# Editing a nanobody against a CSD domain-containing protein

The target is a CSD domain-containing protein from Alphaproteobacteria.

Target sequence: MPTGTIKYLDRGGAWGFISRDDKQPKVFVHVRAAERAGFTELRRGQRWRFTLVERPKGGFEADDLEMLFDEPPPPGR

Starting nanobody, numbered sequentially: QLQLVESGGGLVQAGGSMRLSCAASRNIADFIVGWHRQAPGKQRELVAKILRERTSYADSVKGRFTISRDNTKNTVYLQMNSLKVEDTAVYYCAANDYRIVKSYWGQGTQVTVSS

Modelled complex:
Amino acid sequence: MPTGTIKYLDRGGAWGFISRDDKQPKVFVHVRAAERAGFTELRRGQRWRFTLVERPKGGFEADDLEMLFDEPPPPGR
Amino acid sequence: QLQLVESGGGLVQAGGSMRLSCAASRNIADFIVGWHRQAPGKQRELVAKILRERTSYADSVKGRFTISRDNTKNTVYLQMNSLKVEDTAVYYCAANDYRIVKSYWGQGTQVTVSS
């Protein structure tokens, strides 16, 4: 399943694009997809695993969102 | 700032049970919280996560592990039953405040399952 980061979000937060880790073209995501997964909003920088679903007008959008725990290496502690 | 402290790890025989706790220094009711583990020589993997009432599990632990939480204590639990030697790992708690895109990690607790 592809993974990526939200790099663009519209001003109202209703939709955006996920920049994919596998270097494939970015994918559209609507806030309703996040709501179906139990989240209340999209934010730039969020990391997601997702499926691609075909849009009625062609192209794909992200669905079945699962948030990734993005961890940097443990601090030099 | 948020601190997470794992506890409850130790030595247990295969087939046994153990409960891990992840205590947070403040309220995490709206965070997504996950238990991860890392065995020697392997990559860290997510084993269970909880967001409010929604839970999910890695296939390797389904039916054996249960994640739960007590928001009055700011604590998330991992109940581990029917433990196997391959469950031996350091277990880490992580919490993500997805509305500000910020993650917090605990220091980990060792779980060792002997045959």
């Amino acid at each position: 399943m592809p993974t990526g980061t939200i790099k663009y979000l519209d001003r109202g937060g209703a939709w955006g694009f996920i920049s994919r880790d596998d270097k494939q073209p970015k994918v559209f995501v609507h806030v309703r997809a996040a709501e179906r997964a139990g989240f209340t909003e999209l934010r730039r920088g969020q990391r997601w695993r997702f499926t691609l679903v075909e849009r009625p007008k062609g192209g794909f959008e992200a669905d079945d969102l699962e948030m990734l725990f993005d961890e940097p290496p443990p601090p030099g502690r | 700032q948020l601190q997470l402290v794992e506890s409850g790890g130790g030595l247990v025989q295969a087939g046994g049970s153990m409960r891990l706790s992840c205590a947070a220094s403040r309220n995490i009711a709206d965070f997504i919280v996950g238990w991860h583990r890392q065995a020697p020589g392997k990559q860290r993997e997510l084993v269970a996560k909880i967001l409010r009432e929604r839970t999910s599990y890695a296939d390797s632990v389904k039916g054996r592990f249960t994640i739960s939480r007590d928001n009055t204590k700011n604590t998330v639990y991992l109940q581990m039953n029917s433990l196997k030697v391959e469950d031996t790992a350091v277990y880490y708690c992580a919490a993500n405040d997805y509305r500000i895109v910020k993650s917090y990690w605990g220091q980990g607790t060792q779980v060792t399952v002997s045959s």

Every structure and binding outcome here is a computed prediction, with no measurement behind it.

## 1. Glutamine at 101

Problem: The binder's Val101, in CDR3, rests against target Gly45 and Gln46. Does glutamine in place of Val101 sacrifice binding strength?

Solution: Yes, predicted strength falls sharply, and the starting design remains the incumbent. The variant has no reliable pose, but a long polar side chain may fit poorly so close to the target's strand.

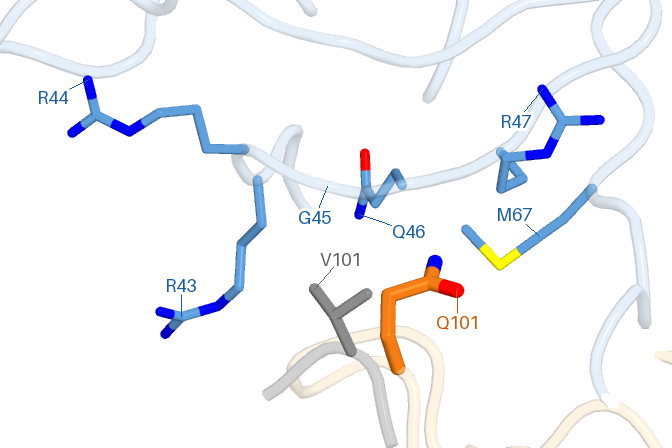
Glutamine (orange) in place of Val101 (gray), with target Gly45, Gln46 and nearby residues in blue. In every panel, a dashed line is a polar contact in that particular model; the text goes by what most predictions agree on, which may be fewer bonds.

## 2. Tryptophan at 32

Problem: Ile32, in CDR1, touches the target's hydrophobic Phe39, Met67 and Phe69. Does tryptophan in its place hurt or help?

Solution: It hurts predicted binding badly. Tryptophan keeps these partners and adds target Leu68, so the contacts alone do not explain the loss. Its double ring may be too bulky.

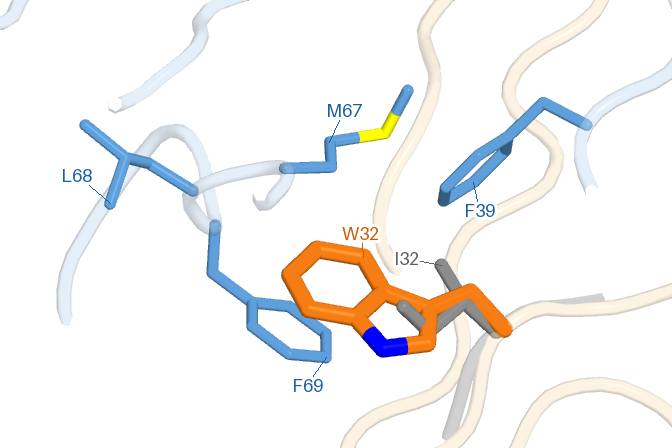
Tryptophan in place of Ile32, beside target Phe39, Met67, Leu68 and Phe69.

## 3. Asparagine at 101

Problem: With asparagine in place of Val101, against target Gly45 and Gln46, would binding suffer?

Solution: Yes, modelled binding suffers greatly, and the pose is uncertain. A shorter amide is no remedy, suggesting that glutamine's length is not the whole problem.

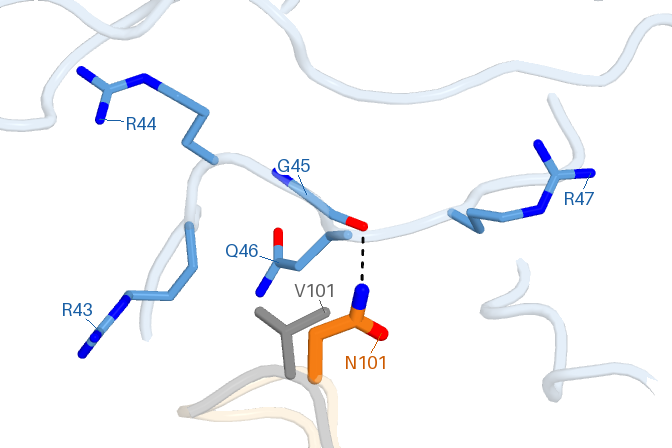
Asparagine in place of Val101, near target Gly45 and Gln46.

## 4. Isoleucine at 98

Problem: Tyr98, in CDR3, lies against target Phe39 and Met67 and hydrogen-bonds to Thr40's side chain and backbone. Its own backbone bonds to target Gln46. Does isoleucine in its place sacrifice strength?

Solution: Yes, the predicted loss is large, and no dependable pose emerges. Isoleucine probably cannot replace a residue that supplies both a ring for packing and a hydroxyl for bonding.

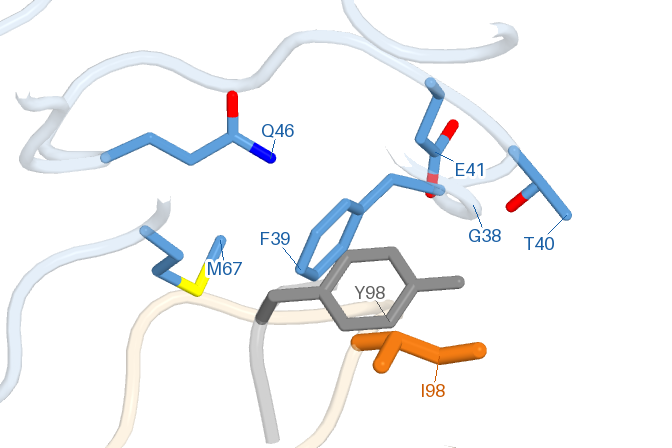
Isoleucine in place of Tyr98, with target Phe39, Thr40, Gln46 and Met67.

## 5. Glycine at 101

Problem: Val101 meets target Gly45 and Gln46. Does glycine in its place, removing the side chain, hurt or help?

Solution: It severely hurts computed binding and leaves the pose unresolved. Glycine likely gives up packing and loosens the loop.

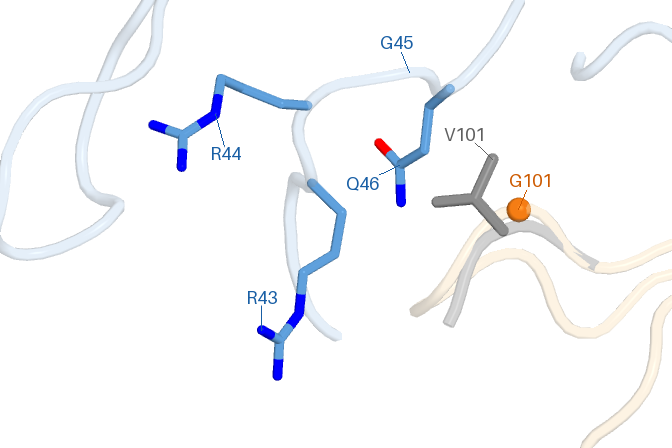
Glycine in place of Val101, overlaid on the incumbent's pose by target Gly45 and Gln46.

## 6. Asparagine at 103

Problem: Ser103, in CDR3, only grazes target Asp70. With asparagine in its place, would binding suffer?

Solution: No, predicted binding actually improves, and this variant becomes the incumbent. Asn103 hydrogen-bonds to the backbone of target Asp70, probably because its amide reaches farther than serine's hydroxyl.

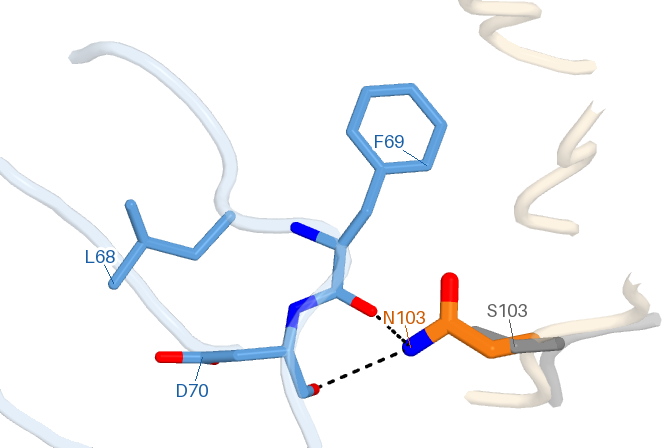
Asparagine in place of Ser103, beside target Leu68, Phe69 and Asp70.

## 7. Asparagine at 51

Problem: Leu51, in CDR2, covers target Gly38 and Phe39. Does asparagine in its place sacrifice strength?

Solution: Yes, expected strength drops steeply. Asn51 merely brushes target Ala37, Gly38 and Phe39, and binder Arg54 stops packing against Gly38. A polar amide seems a poor cover for this nonpolar patch.

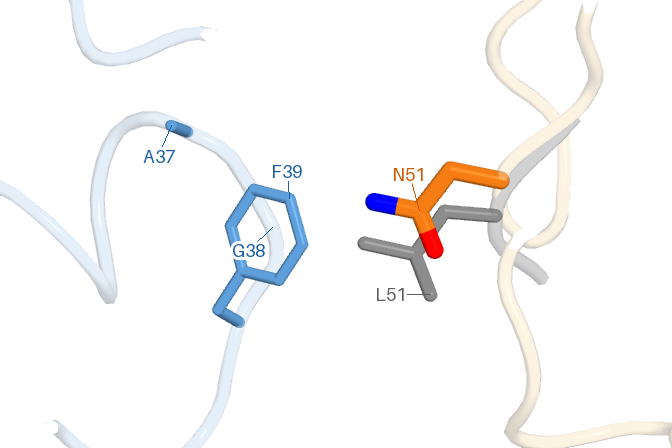
Asparagine in place of Leu51, with target Ala37, Gly38 and Phe39.

## 8. Isoleucine at 51

Problem: Isoleucine in place of Leu51 offers target Gly38 and Phe39 the same atoms rearranged. Does it hurt or help?

Solution: It hurts predicted binding heavily, leaving no trustworthy pose. Hydrophobicity is apparently not enough, and where the side chain branches may matter too.

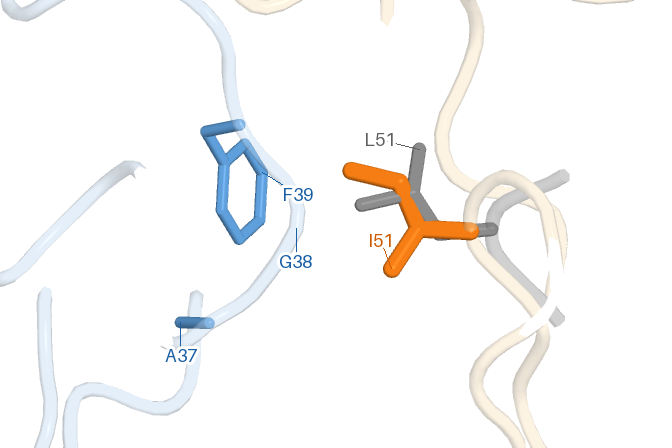
Isoleucine in place of Leu51, near target Ala37, Gly38 and Phe39.

## 9. Phenylalanine at 103

Problem: The incumbent's Asn103 bonds to the backbone of target Asp70. With phenylalanine in its place, would binding suffer?

Solution: Yes, computed binding is far weaker. The ring touches target Phe69, Asp70 and Glu71 but forfeits the hydrogen bond. Binder Leu46 gains contact with Phe69, and binder Lys49 bonds to target Met67's backbone. However, binder Leu51 and Arg54 lose their packing against target Gly38, as does binder Trp105 against Phe69. The ring may be pushing the interface out of alignment.

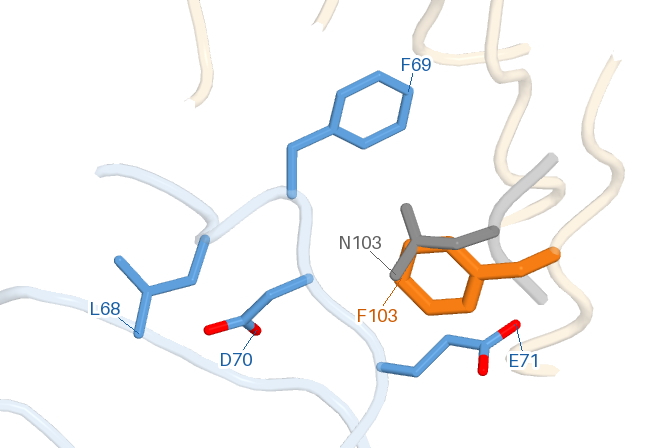
Phenylalanine in place of Asn103, beside target Phe69, Asp70 and Glu71.

## 10. Proline at 101

Problem: Does proline in place of Val101, another compact nonpolar partner for target Gly45 and Gln46, sacrifice strength?

Solution: Yes, much predicted strength is lost, and the pose is unreliable. Proline's constrained backbone may distort CDR3.

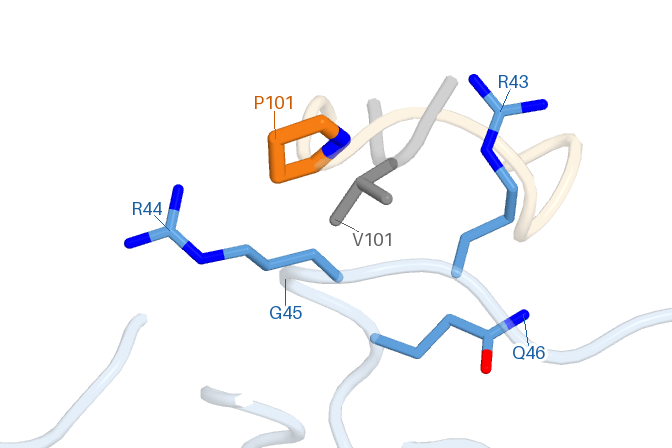
Proline in place of Val101, near target Gly45 and Gln46.

## 11. Valine at 51

Problem: Valine in place of Leu51 shortens the side chain facing target Gly38 and Phe39. Does it hurt or help?

Solution: It greatly hurts modelled binding, with no convincing placement on the target. Like isoleucine, valine branches next to the backbone, again suggesting that leucine's shape matters.

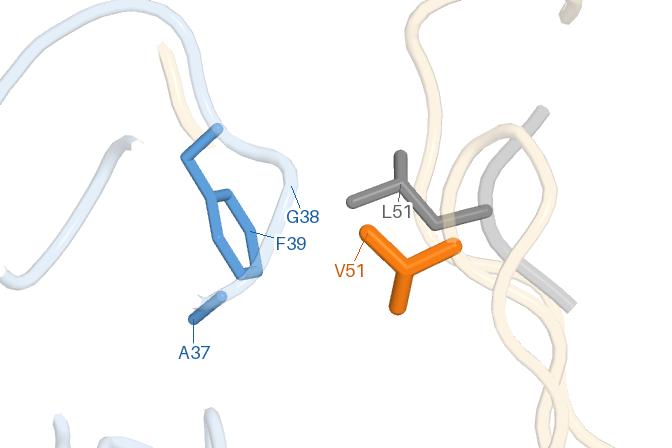
Valine in place of Leu51, with target Ala37, Gly38 and Phe39.

## 12. Asparagine at 54

Problem: Arg54, in CDR2, hydrogen-bonds to the backbone of target Arg36, in a helix, and leans on neighboring Ala37 and Gly38. With asparagine in place of Arg54, would binding suffer?

Solution: Yes, it is predicted to suffer badly. Asn54 only skims Ala37 and Gly38 and appears too short to make the bond. New packing between binder Lys49 and target Glu66 does not compensate.

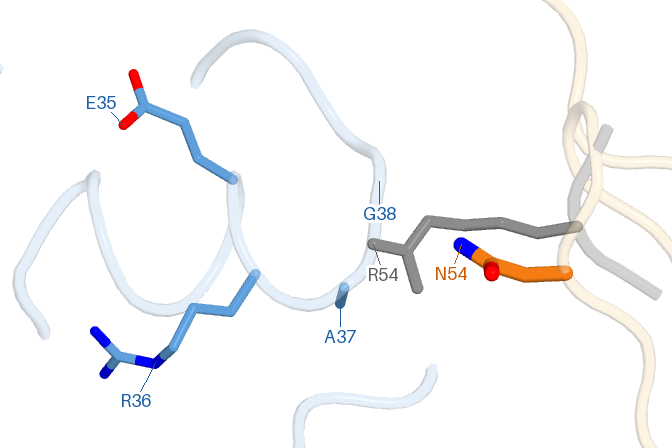
Asparagine in place of Arg54, beside target Arg36, Ala37 and Gly38.

## 13. Tyrosine at 32

Problem: The binder's Ile32 sits against target Phe39, Met67 and Phe69. Does tyrosine in its place sacrifice strength?

Solution: No, predicted strength improves, and Tyr32 joins Asn103 in the incumbent. Tyrosine preserves the packing and adds a hydrogen bond to Met67's backbone. It plausibly gains that anchor without tryptophan's bulk.

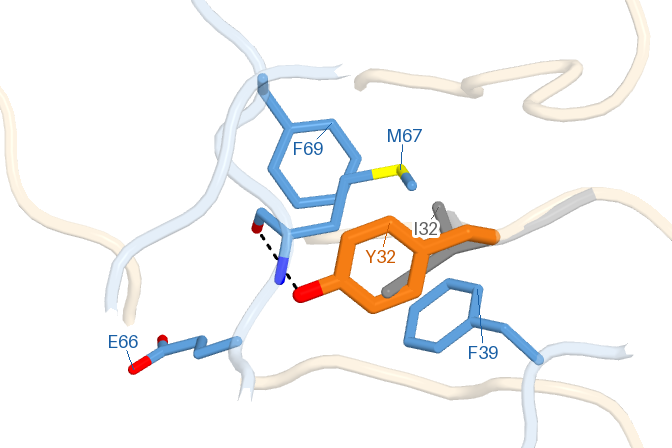
Tyrosine in place of Ile32, with target Phe39, Met67 and Phe69.

## 14. Isoleucine at 98, alongside Tyr32

Problem: The binder's Tyr98 still engages target Phe39, Thr40, Gln46 and Met67. Does isoleucine in its place hurt or help this incumbent?

Solution: It hurts expected binding. Ile98 retains only Phe39, and the missing bonds and packing probably explain the decline. Binder Arg99 also loses contact with target Glu41, and binder Asn103 loses a bond that, in this incumbent, it makes to target Phe69's backbone.

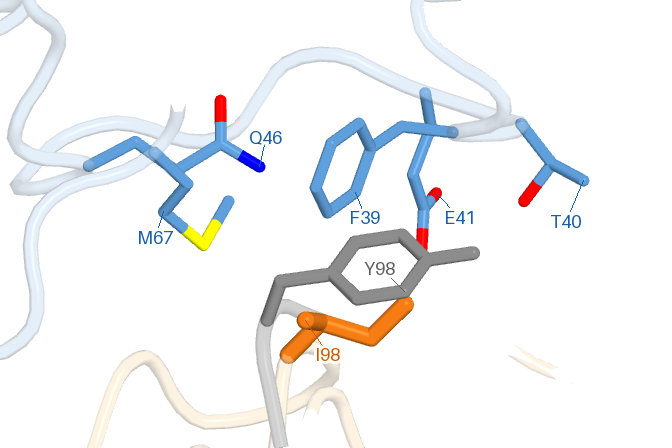
Isoleucine in place of Tyr98, near target Phe39, Thr40 and Met67.

## 15. Histidine at 32

Problem: The binder's Tyr32 contacts target Phe39, Met67 and Phe69 and bonds to Met67's backbone. With histidine in its place, would binding suffer?

Solution: Yes, modelled binding weakens. His32 keeps the packing partners but misses the bond, perhaps for lack of reach. Binder Asn103 also loses its packing and bond with Phe69.

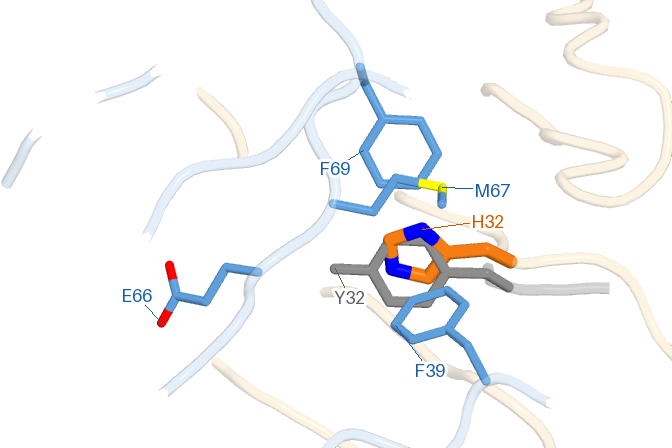
Histidine in place of Tyr32, beside target Phe39, Met67 and Phe69.

## 16. Phenylalanine at 54

Problem: The binder's Arg54 bonds to target Arg36's backbone and touches Ala37 and Gly38. Does phenylalanine in its place sacrifice strength?

Solution: Yes, computed strength declines. Phe54 meets only Gly38, and binder Asn103 loses its bond to target Phe69. Taken with asparagine's result, this suggests the position needs both length and a hydrogen-bond donor.

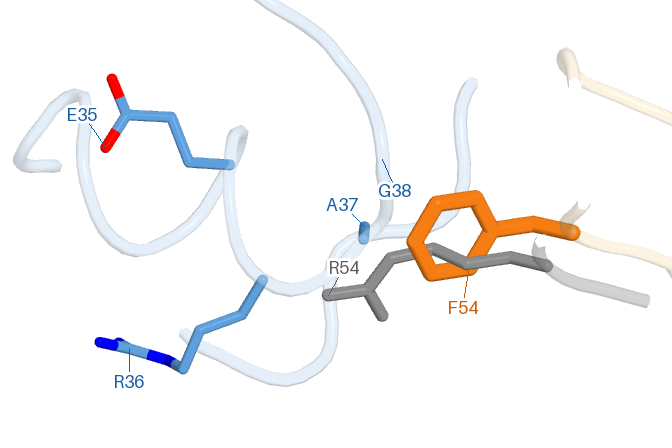
Phenylalanine in place of Arg54, with target Arg36, Ala37 and Gly38.

## 17. Leucine at 96

Problem: Asn96, in CDR3, lies against target Phe69. Does leucine in its place hurt or help?

Solution: It helps predicted binding, and the incumbent takes on this edit. Leu96 reaches target Met67 as well as Phe69, and a hydrocarbon side chain likely suits that hydrophobic surface better than an amide.

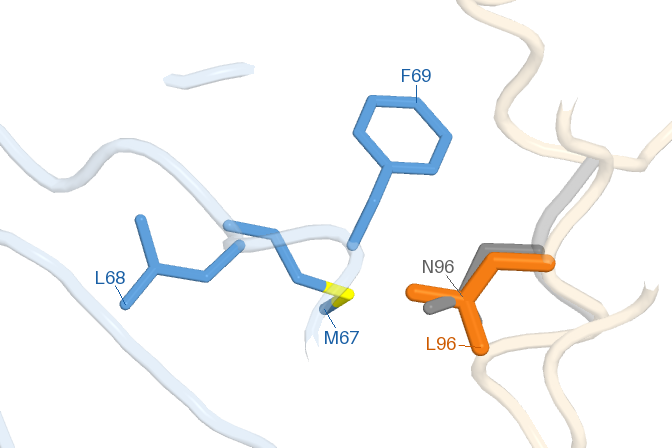
Leucine in place of Asn96, beside target Met67, Leu68 and Phe69.

## 18. Proline at 101, alongside Tyr32 and Leu96

Problem: The incumbent's Val101 still touches target Gly45 and Gln46. With proline in its place now, would binding suffer?

Solution: Yes, predicted binding suffers, so valine stays. Pro101 keeps both partners, leaving the loss unexplained by contacts, though backbone strain is possible.

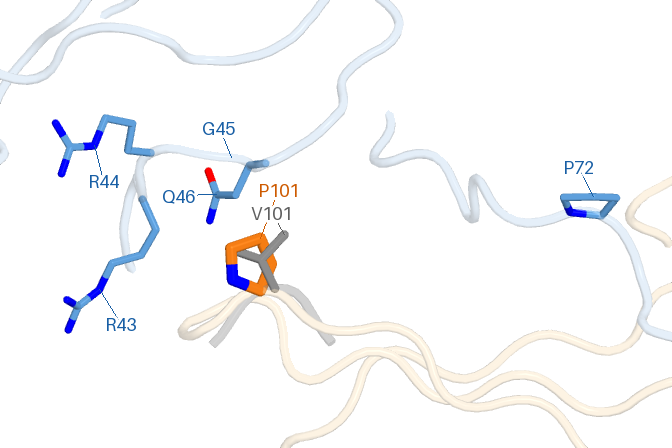
Proline in place of Val101, with target Gly45, Gln46 and Pro72.

## What the target wants

The best design carries tyrosine in place of Ile32, leucine in place of Asn96 and asparagine in place of Ser103. It is predicted to bind far better than the starting nanobody, with a confidently modelled interface.

Final sequence: QLQLVESGGGLVQAGGSMRLSCAASRNIADFYVGWHRQAPGKQRELVAKILRERTSYADSVKGRFTISRDNTKNTVYLQMNSLKVEDTAVYYCAALDYRIVKNYWGQGTQVTVSS

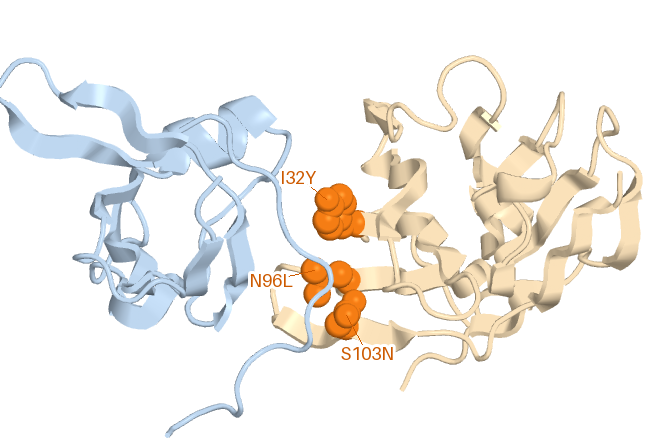
The final complex, with the target pale blue, the binder pale orange and the edited side chains as orange spheres.

The predictions favor covering the target's Phe39, Met67 and Phe69 with well-fitted nonpolar surfaces while hydrogen-bonding to nearby backbone. On the binder, Leu96 supplies packing, and Tyr32 and Tyr98 do both jobs. Its His36, Leu46, Ala94 and Trp105 also touch target Phe69, and its Lys49 forms a salt bridge with target Glu66, although no edit tests these positions.

Elsewhere on the binder, the predictions favor leucine's shape at 51, arginine's long reach and donor groups at 54, and compact, nonpolar valine at 101. Asparagine is preferred at 103, though its backbone bond varies between models and is not among the final design's main contacts.

They disfavor tryptophan or histidine at 32, asparagine or beta-branched residues at 51, asparagine or phenylalanine at 54, isoleucine at 98, and phenylalanine at 103. At 101, the amides, glycine and proline all lower predicted binding.